# Reading the interface of a bacilliredoxin minibinder

A cysteine, first in a Cys-Gly-Cys motif, sits where a loop runs into a helix on our target, a bacterial BrxA/BrxB family bacilliredoxin. Facing it is a 70-residue minibinder that meets the target with an N-terminal loop and two helices. Every structure and effect here is computed, and none has been confirmed by experiment.

Target sequence: MQTFRYNPMAVQPMREELTRLGFEELLTPDDVDRALDEPRGTLLMVVNSVCGCSAGAARPGVRLALQHATRPDRLVTVFAGMEVDATDRARSRFTGYAPSSPQIALFKNGQLVHMLERGDIQGRSADAVAVELRSAFDKHCGPVAVG

Starting binder: PYGPEDWTEEELEFYLFLIPIFLRSIREFLRRARRRGDRRELRYLREEYRDLRRFYRILRRVLRRRRRRR

In silico complex, binder last:
């Protein structure tokens, strides 16, 4: 049984900032494995959190970046401090990176190809985060519509 | 390190309401982690606590400046 660090109702608006954009919440380690073991396509994972960097830069930066024509095939998120086991599992797949909050990871064909850690997000505006994300999408992702 | 200058007054007030709730929860988890001797969890919780306190001060400053301009 997961022990939530924060009142679920208090964090719900922060979850909704991402789910309204089409993010799927990964609630268990099995959910994470199913998402990241997919052998093809691009996937953006956001490690969501209550911290100021998430509120002021990461979540709004992601919202702005997803207005771009080129974007990942799938959008998934785990919430640090809430789904602790799912978050730990997601972080085990960020090869070469220590845990931090927030984190924004882009996977291509099951491989990590871009990472923004807390240090990459702290002190930046949402617009600056969005610029970096759009650049990564252009580099690694195809157009949203295939058909 | 944060740029909340673009937030509405309602957004500022909402977060100023939530942060104390999060800080209380972190204090409880700090007590539990101390009892267990869980050093990694203690470090993580202390960092999160400091970050939220810093963010709270930033948001209060932004809201104060806006109210002075009225």
């Amino acid at each position: 049984m997961q022990t939530f660090r924060y009142n679920p109702m208090a964090v719900q608006p922060m979850r909704e900032e991402l789910t309204r954009l089409g993010f799927e919440e990964l609630l268990t380690p099995d959910d994470v494995d199913r998402a990241l073991d997919e052998p093809r396509g691009t996937l953006l994972m956001v490690v969501n959190s209550v911290c100021g960097c998430s509120a002021g830069a990461a979540r709004p930066g992601v919202r702005l970046a997803l207005q771009h024509a080129t974007r990942p095939d799938r959008l998934v998120t785990v919430f640090a401090g809430m789904e602790v086991d799912a978050t730990d599992r997601a972080r085990s797949r960020f090869t070469g990176y220590a845990p931090s909050s927030p984190q924004i990871a882009l996977f291509k064909n099951g491989q990590l190809v871009h990472m923004l850690e807390r240090g990459d997000i702290q002190g930046r505006s949402a617009d600056a985060v969005a610029v970096e994300l759009r650049s990564a999408f252009d580099k690694h992702c195809g157009p949203v519509a295939v058909g | 390190p944060y740029g909340p200058e673009d937030w509405t007054e309602e957004e500022l007030e909402f977060y100023l309401f939530l942060i104390p709730i999060f800080l209380r929860s972190i204090r409880e988890f700090l007590r539990r982690a101390r009892r267990r001797g869980d050093r990694r969890e203690l470090r993580y919780l202390r960092e999160e606590y400091r970050d939220l306190r810093r963010f709270y001060r930033i948001l209060r400053r932004v809201l104060r400046r806006r109210r002075r301009r009225r």

Each mutant is made from the baseline, the best design so far, and compared with it. Edited positions always belong to the binder.

## The binder's N-terminal loop and its partners

Is the Y2K/F55N mutant predicted to be a stronger binder?

Prediction: no, it is weaker. Y2, in the binder's loop, lies against target G52 and C53, whereas lysine only grazes target P60. On helix 2, F55 covers target G52 and A55, and asparagine reaches just G52. Such small residues probably suit a cover of flat rings, though we cannot divide the blame between the edits.

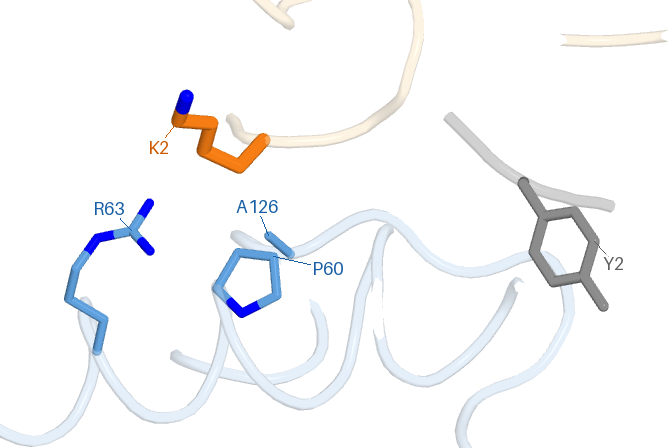
Y2K near target P60, R63 and A126, with the old binder laid onto the new pose, the old side chain gray, the new one orange and target residues blue. Each close-up shows one of several predicted models, with close polar atoms joined by dashes; the description keeps to bonds found in a majority of the models.

Is P4I a good idea or a bad idea for predicted binding?

Prediction: a good idea, as affinity rises. The loop proline has no lasting contact, while isoleucine brushes target G56. So light a touch hardly explains the gain, and removing proline's backbone constraint may also help. P4I joins the baseline.

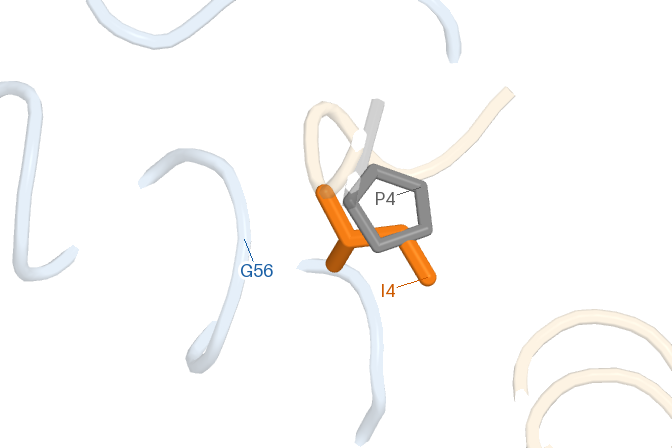
P4I beside target G56.

True or false: G3L/R40M is modelled to bind less tightly than the baseline.

Prediction: true, it binds less tightly. Loop residue G3 skims target G56, and leucine rests on target S125 instead. On helix 2, methionine gives up R40's faint contact with target D88 and P99. The loop may need glycine's flexibility, or the acidic D88 may favor a positive neighbor.

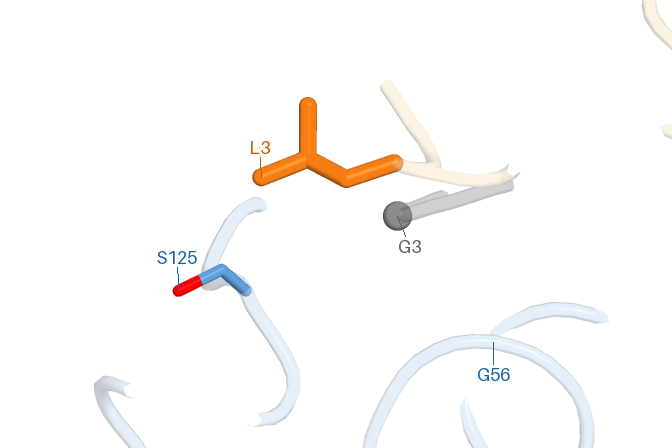
G3L with target G56 and S125.

## Helix 2 along the cysteine loop and the arginines

After D51E, should we expect the binder to hold the target more or less avidly?

Prediction: apparently neither, as binding looks unchanged. D51 forms a salt bridge with target R118 and a hydrogen bond to the backbone of target G52. The longer glutamate loses that hydrogen bond but keeps the bridge and leans on R118, perhaps an even trade. The baseline keeps D51.

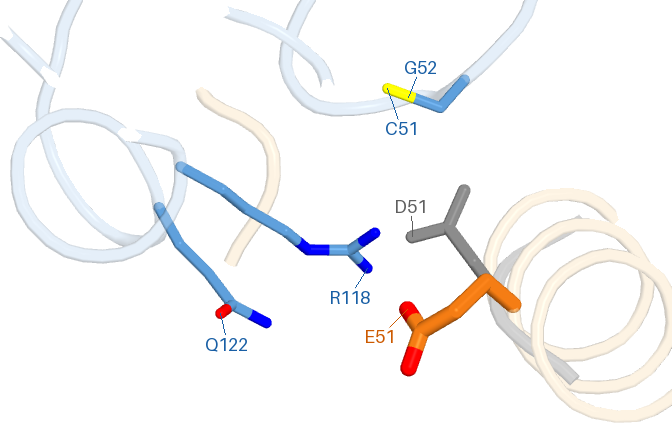
D51E among target C51, G52, R118 and Q122.

Does F55L make a stronger binder in the model?

Prediction: no, a weaker one. Like asparagine earlier, leucine keeps target G52 and loses A55, and a new contact between binder E48 and target V50 does not make up for it. Leucine is still hydrophobic, so this lone edit suggests that the breadth of the ring matters.

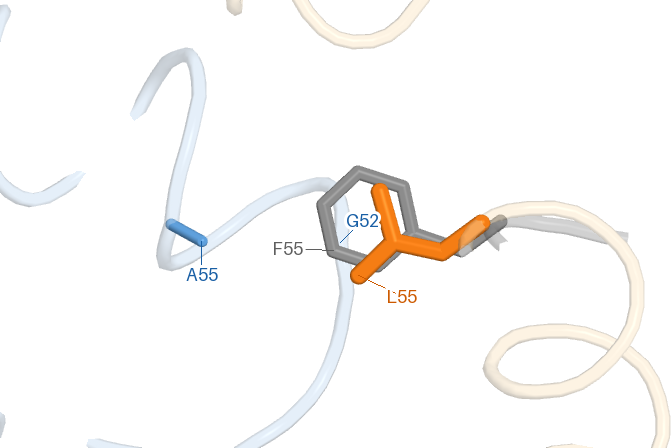
F55L over target G52 and A55.

What about E48W: good or bad for computed affinity?

Prediction: bad, and binding drops sharply. E48, on helix 2, makes a salt bridge with target R5 and a hydrogen bond to target Y6. With tryptophan, the complex has no reliable placement, so we cannot read new contacts. A bulky, uncharged ring presumably cannot replace a carboxylate serving both neighbors.

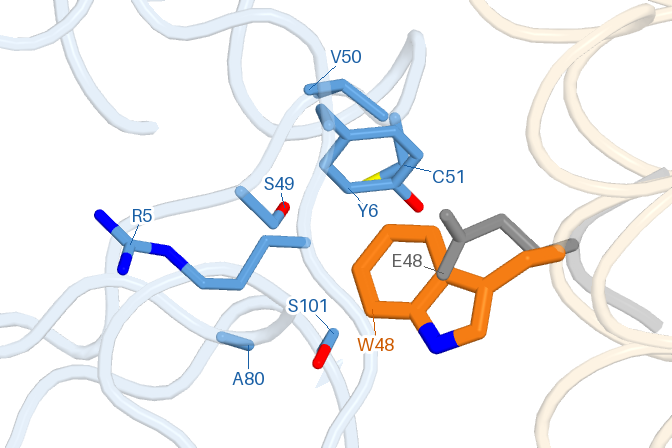
E48W with target R5, Y6, V50 and C51 among the surrounding residues.

True or false: E41G/D51E has a looser predicted grip than the baseline.

Prediction: true, it is looser. Glycine removes E41's salt bridge from helix 2 to target R5, and E51 now only skirts target R118 and Q122. Binder L45 and E48 also lose their hold on R5, despite fresh contacts from binder Y15, F29 and L45 elsewhere. D51E alone is neutral, which points to E41G or the combination, perhaps because glycine loosens the helix.

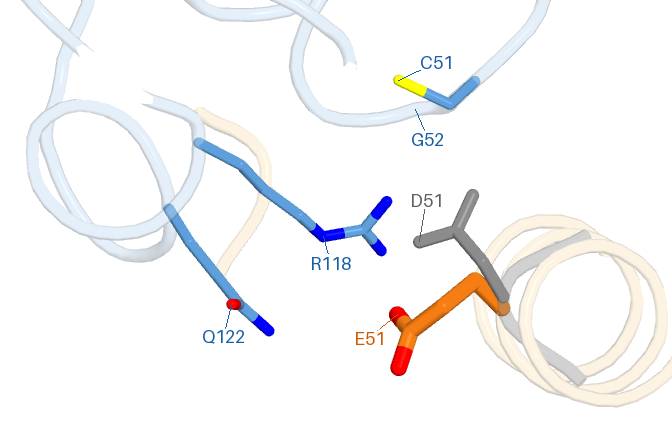
D51E in this mutant, with target C51, G52, R118 and Q122.

With P1N/Y44E, is modelled binding more or less avid?

Prediction: more avid, it seems. Asparagine at the binder's tip grazes target G123, just as proline does. On helix 2, Y44's light touch on target P99 gives way to glutamate's light touch on target R5. Extra negative charge near that arginine may help, but E41's salt bridge to it disappears, and the contacts leave the gain unexplained. Both edits join P4I in the baseline.

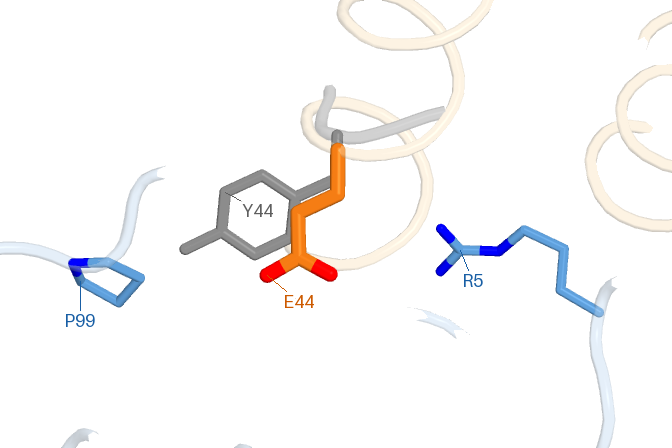
Y44E with target R5 and P99.

Would E48D/L52N be expected to bind more strongly?

Prediction: no, more weakly. The shorter aspartate keeps the salt bridge to target R5 but loses the hydrogen bond to target Y6. Further along helix 2, L52 nestles against target V50, which polar asparagine scarcely reaches. Binder S25 gains a hydrogen bond to R5's backbone, yet lost reach, lost hydrophobic contact or both seem to outweigh it.

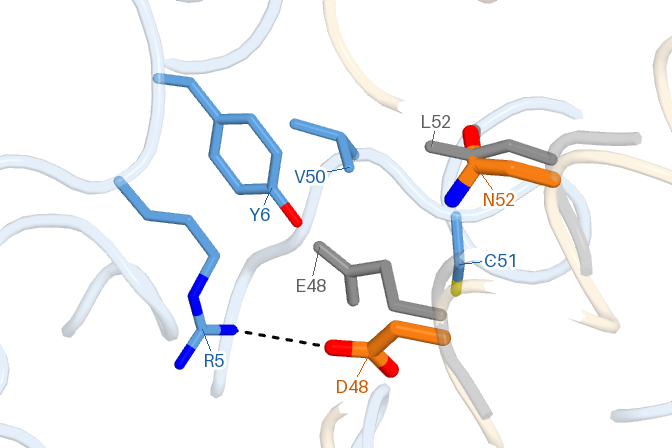
E48D/L52N facing target R5, Y6, V50 and C51.

## Around the target's N-terminal loop and cysteine motif

Is F29W a good or a bad move for predicted affinity?

Prediction: a bad move, as binding drops. F29, on helix 1, sits against target F4 and R5, and tryptophan adds Y6. Meanwhile binder L45 loses its contact with R5, and binder E48 its salt bridge. The larger ring may crowd this target loop.

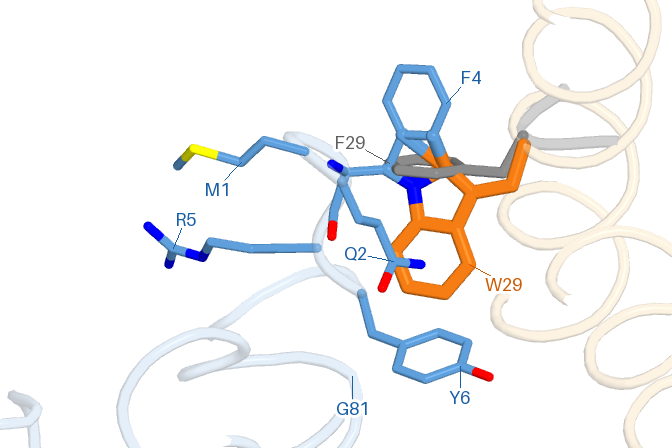
F29W with target F4, R5 and Y6 among its neighbors.

True or false: E28I/F29W is computed to bind less tightly than the baseline.

Prediction: true, less tightly. Position 28 on helix 1 stays clear of the target as either residue. W29 again spans target F4, R5 and Y6, and binder Y15 gains a hydrogen bond to target E17. This time E48's bridge survives, so its loss cannot be the whole story of F29W. An awkward fit of the larger ring would suit both results.

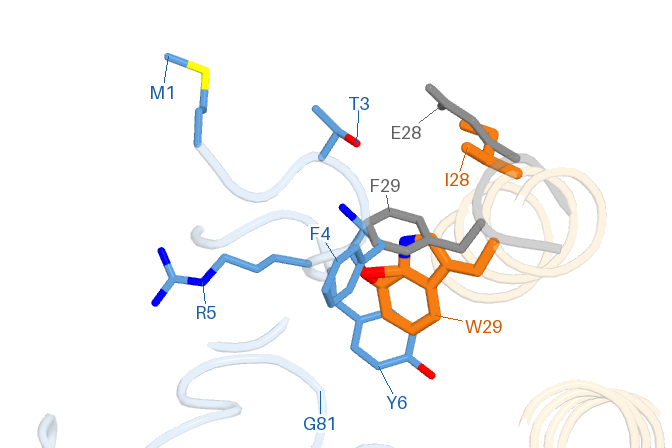
E28I/F29W near target F4, R5 and Y6.

After E48F/L52A, does the model have the binder holding on more or less avidly?

Prediction: far less avidly, it seems. Phenylalanine trades E48's salt bridge and hydrogen bond for glancing contact with target Y6 and S101. Alanine falls short of target V50, where L52 rests. The result echoes E48W, although the shrunken side chain at 52 may contribute.

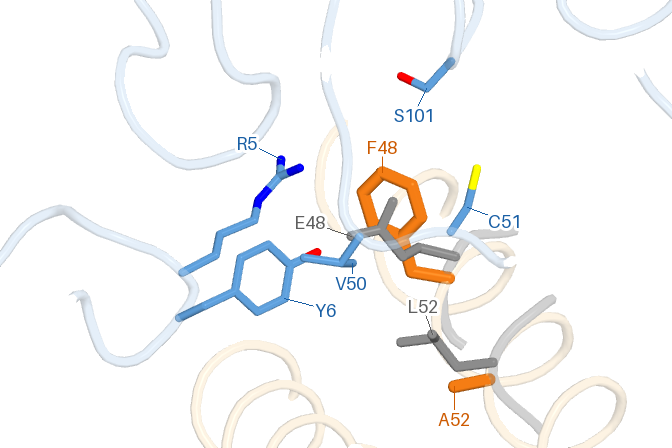
E48F/L52A with target R5, Y6, V50, C51 and S101.

Is Y2R/D51N a stronger binder, as modelled?

Prediction: no, it is weaker. Arginine leaves Y2's place on target G52 and C53 and only brushes target R63, A126 and D127. N51 meets target R118 with a hydrogen bond in place of the salt bridge, and loses D51's contacts with target C51 and G52. Either the missing ring or the missing charge could be responsible.

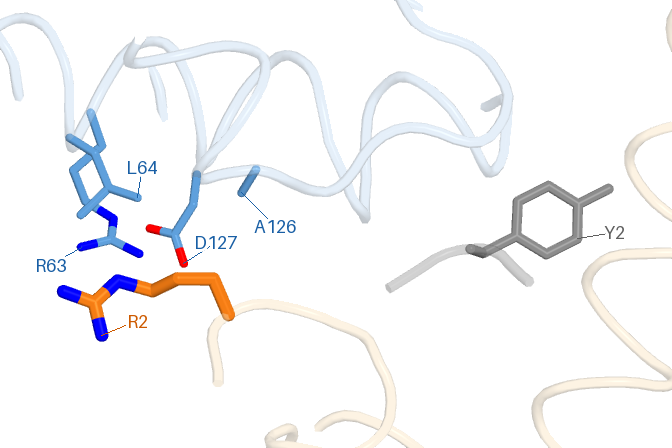
Y2R near target R63, L64, A126 and D127, with the old binder laid onto the new pose.

## The helices around target Y6

Is F22I/L52D a good idea or a bad idea for expected binding?

Prediction: a bad idea, with a steep drop. F22, on helix 1, fills a hydrophobic patch formed by target Y6, A10, V11, M14 and V50, and isoleucine retains only Y6 and V50. D52 puts a charge at the edge of target V50 and C51. Binder D51 loses its hydrogen bond to target G52, while binder Y15 gains one to target E17. Together the edits probably undo much of the nonpolar core.

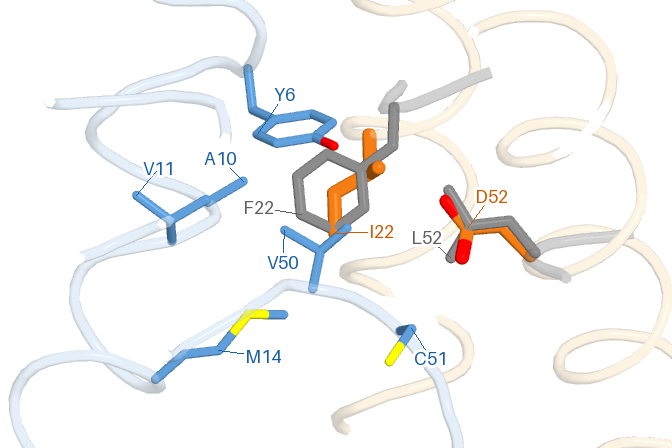
F22I/L52D with target Y6, A10, V11, M14, V50 and C51.

True or false: F22Y/E47D is predicted to bind less tightly than the baseline.

Prediction: false, binding is roughly equal. Tyrosine keeps target Y6, A10 and V50, loses V11 and M14, and hydrogen-bonds to A10's backbone. On helix 2, aspartate gives up E47's salt bridge to target R118. Position 22 seems to accept another ring, though the edits could be offsetting each other. Neither is carried forward.

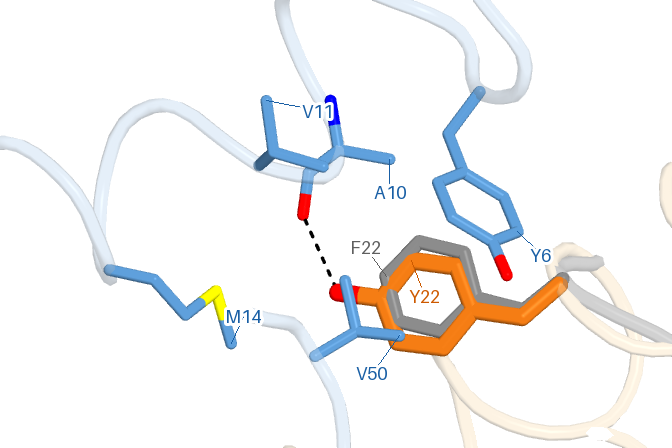
F22Y among target Y6, A10, V11, M14 and V50.

Does I26S make computed binding more or less avid?

Prediction: apparently neither. I26, on helix 1, leans against target Y6, which serine hardly touches. Binder E48 now lies against Y6 and may compensate. The isoleucine looks dispensable, but it stays in the baseline.

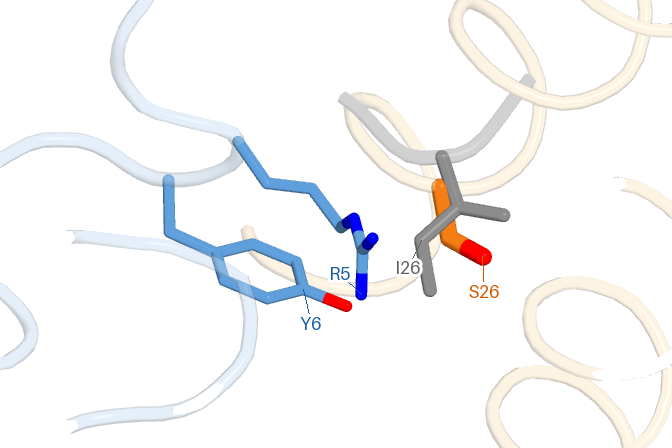
I26S beside target R5 and Y6.

Is the L45F mutant expected to be a stronger binder?

Prediction: no, a weaker one. L45, on helix 2, lies along target R5, whereas phenylalanine turns to target F4, and binder E48 loses its bridge to R5. Binder Y15, F29 and R32 gain contacts with target E17, Y6 and F4, respectively. Those gains apparently count for less than the disturbance around R5.

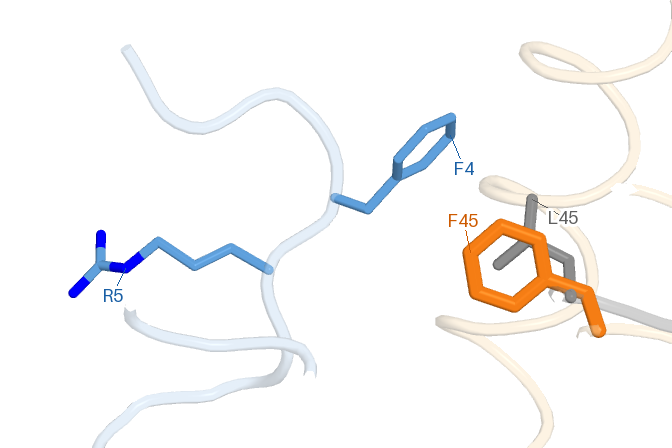
L45F with target F4 and R5.

And I26R/E48L: good or bad for modelled affinity?

Prediction: bad, with a large drop. The edits replace I26, which touches target Y6, and E48, which bonds to target R5 and Y6. No dependable arrangement of the complex emerges. Arginine near R5 may be repelled, and leucine cannot make E48's polar bonds. The earlier losses at 48 make leucine a likely cause, but this pair cannot prove it.

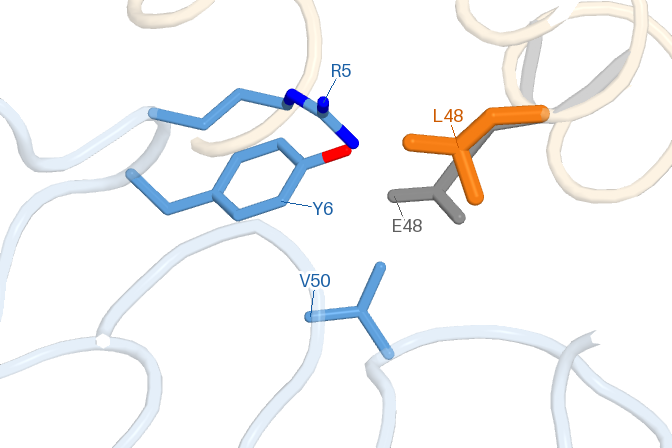
E48L near target R5, Y6 and V50, with the mutant laid onto the earlier design's pose.

## What this target wants from a binder

The best design carries P1N/P4I/Y44E. It is predicted to bind far better than the start, with a confidently modelled interface.

Final binder: NYGIEDWTEEELEFYLFLIPIFLRSIREFLRRARRRGDRRELRELREEYRDLRRFYRILRRVLRRRRRRR

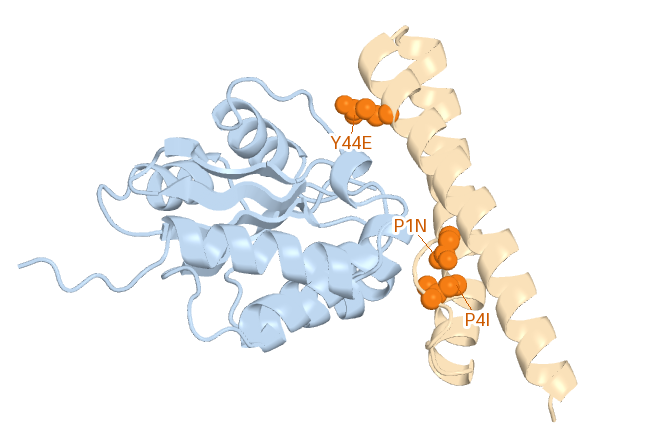
The final complex, with the target pale blue, the binder pale orange and the side chains that differ from the start as orange spheres.

The predictions favor a glutamate at binder position 48, able to reach both target R5 and Y6. Every mutant with a hydrophobic residue there fares far worse. Nearby, they favor L45 and F29 over bulkier replacements, even ones that add contacts.

For the nonpolar patch, they favor a ring at binder 22 and leucine at 52 against target V50, though that evidence comes from paired edits. Binder F14, Y15 and L18 extend the interface along the target's helix but are untested. Over the cysteine motif, the models prefer F55 and, less certainly, Y2, with an acid at 51 facing target R118.

The predicted gains come from the rim, through I4 and the N1/E44 pair, while position 26 tolerates serine. The predictions argue for exploring those edges, and against removing the charge at 48, crowding target R5 or stripping the rings from the target's small and hydrophobic residues.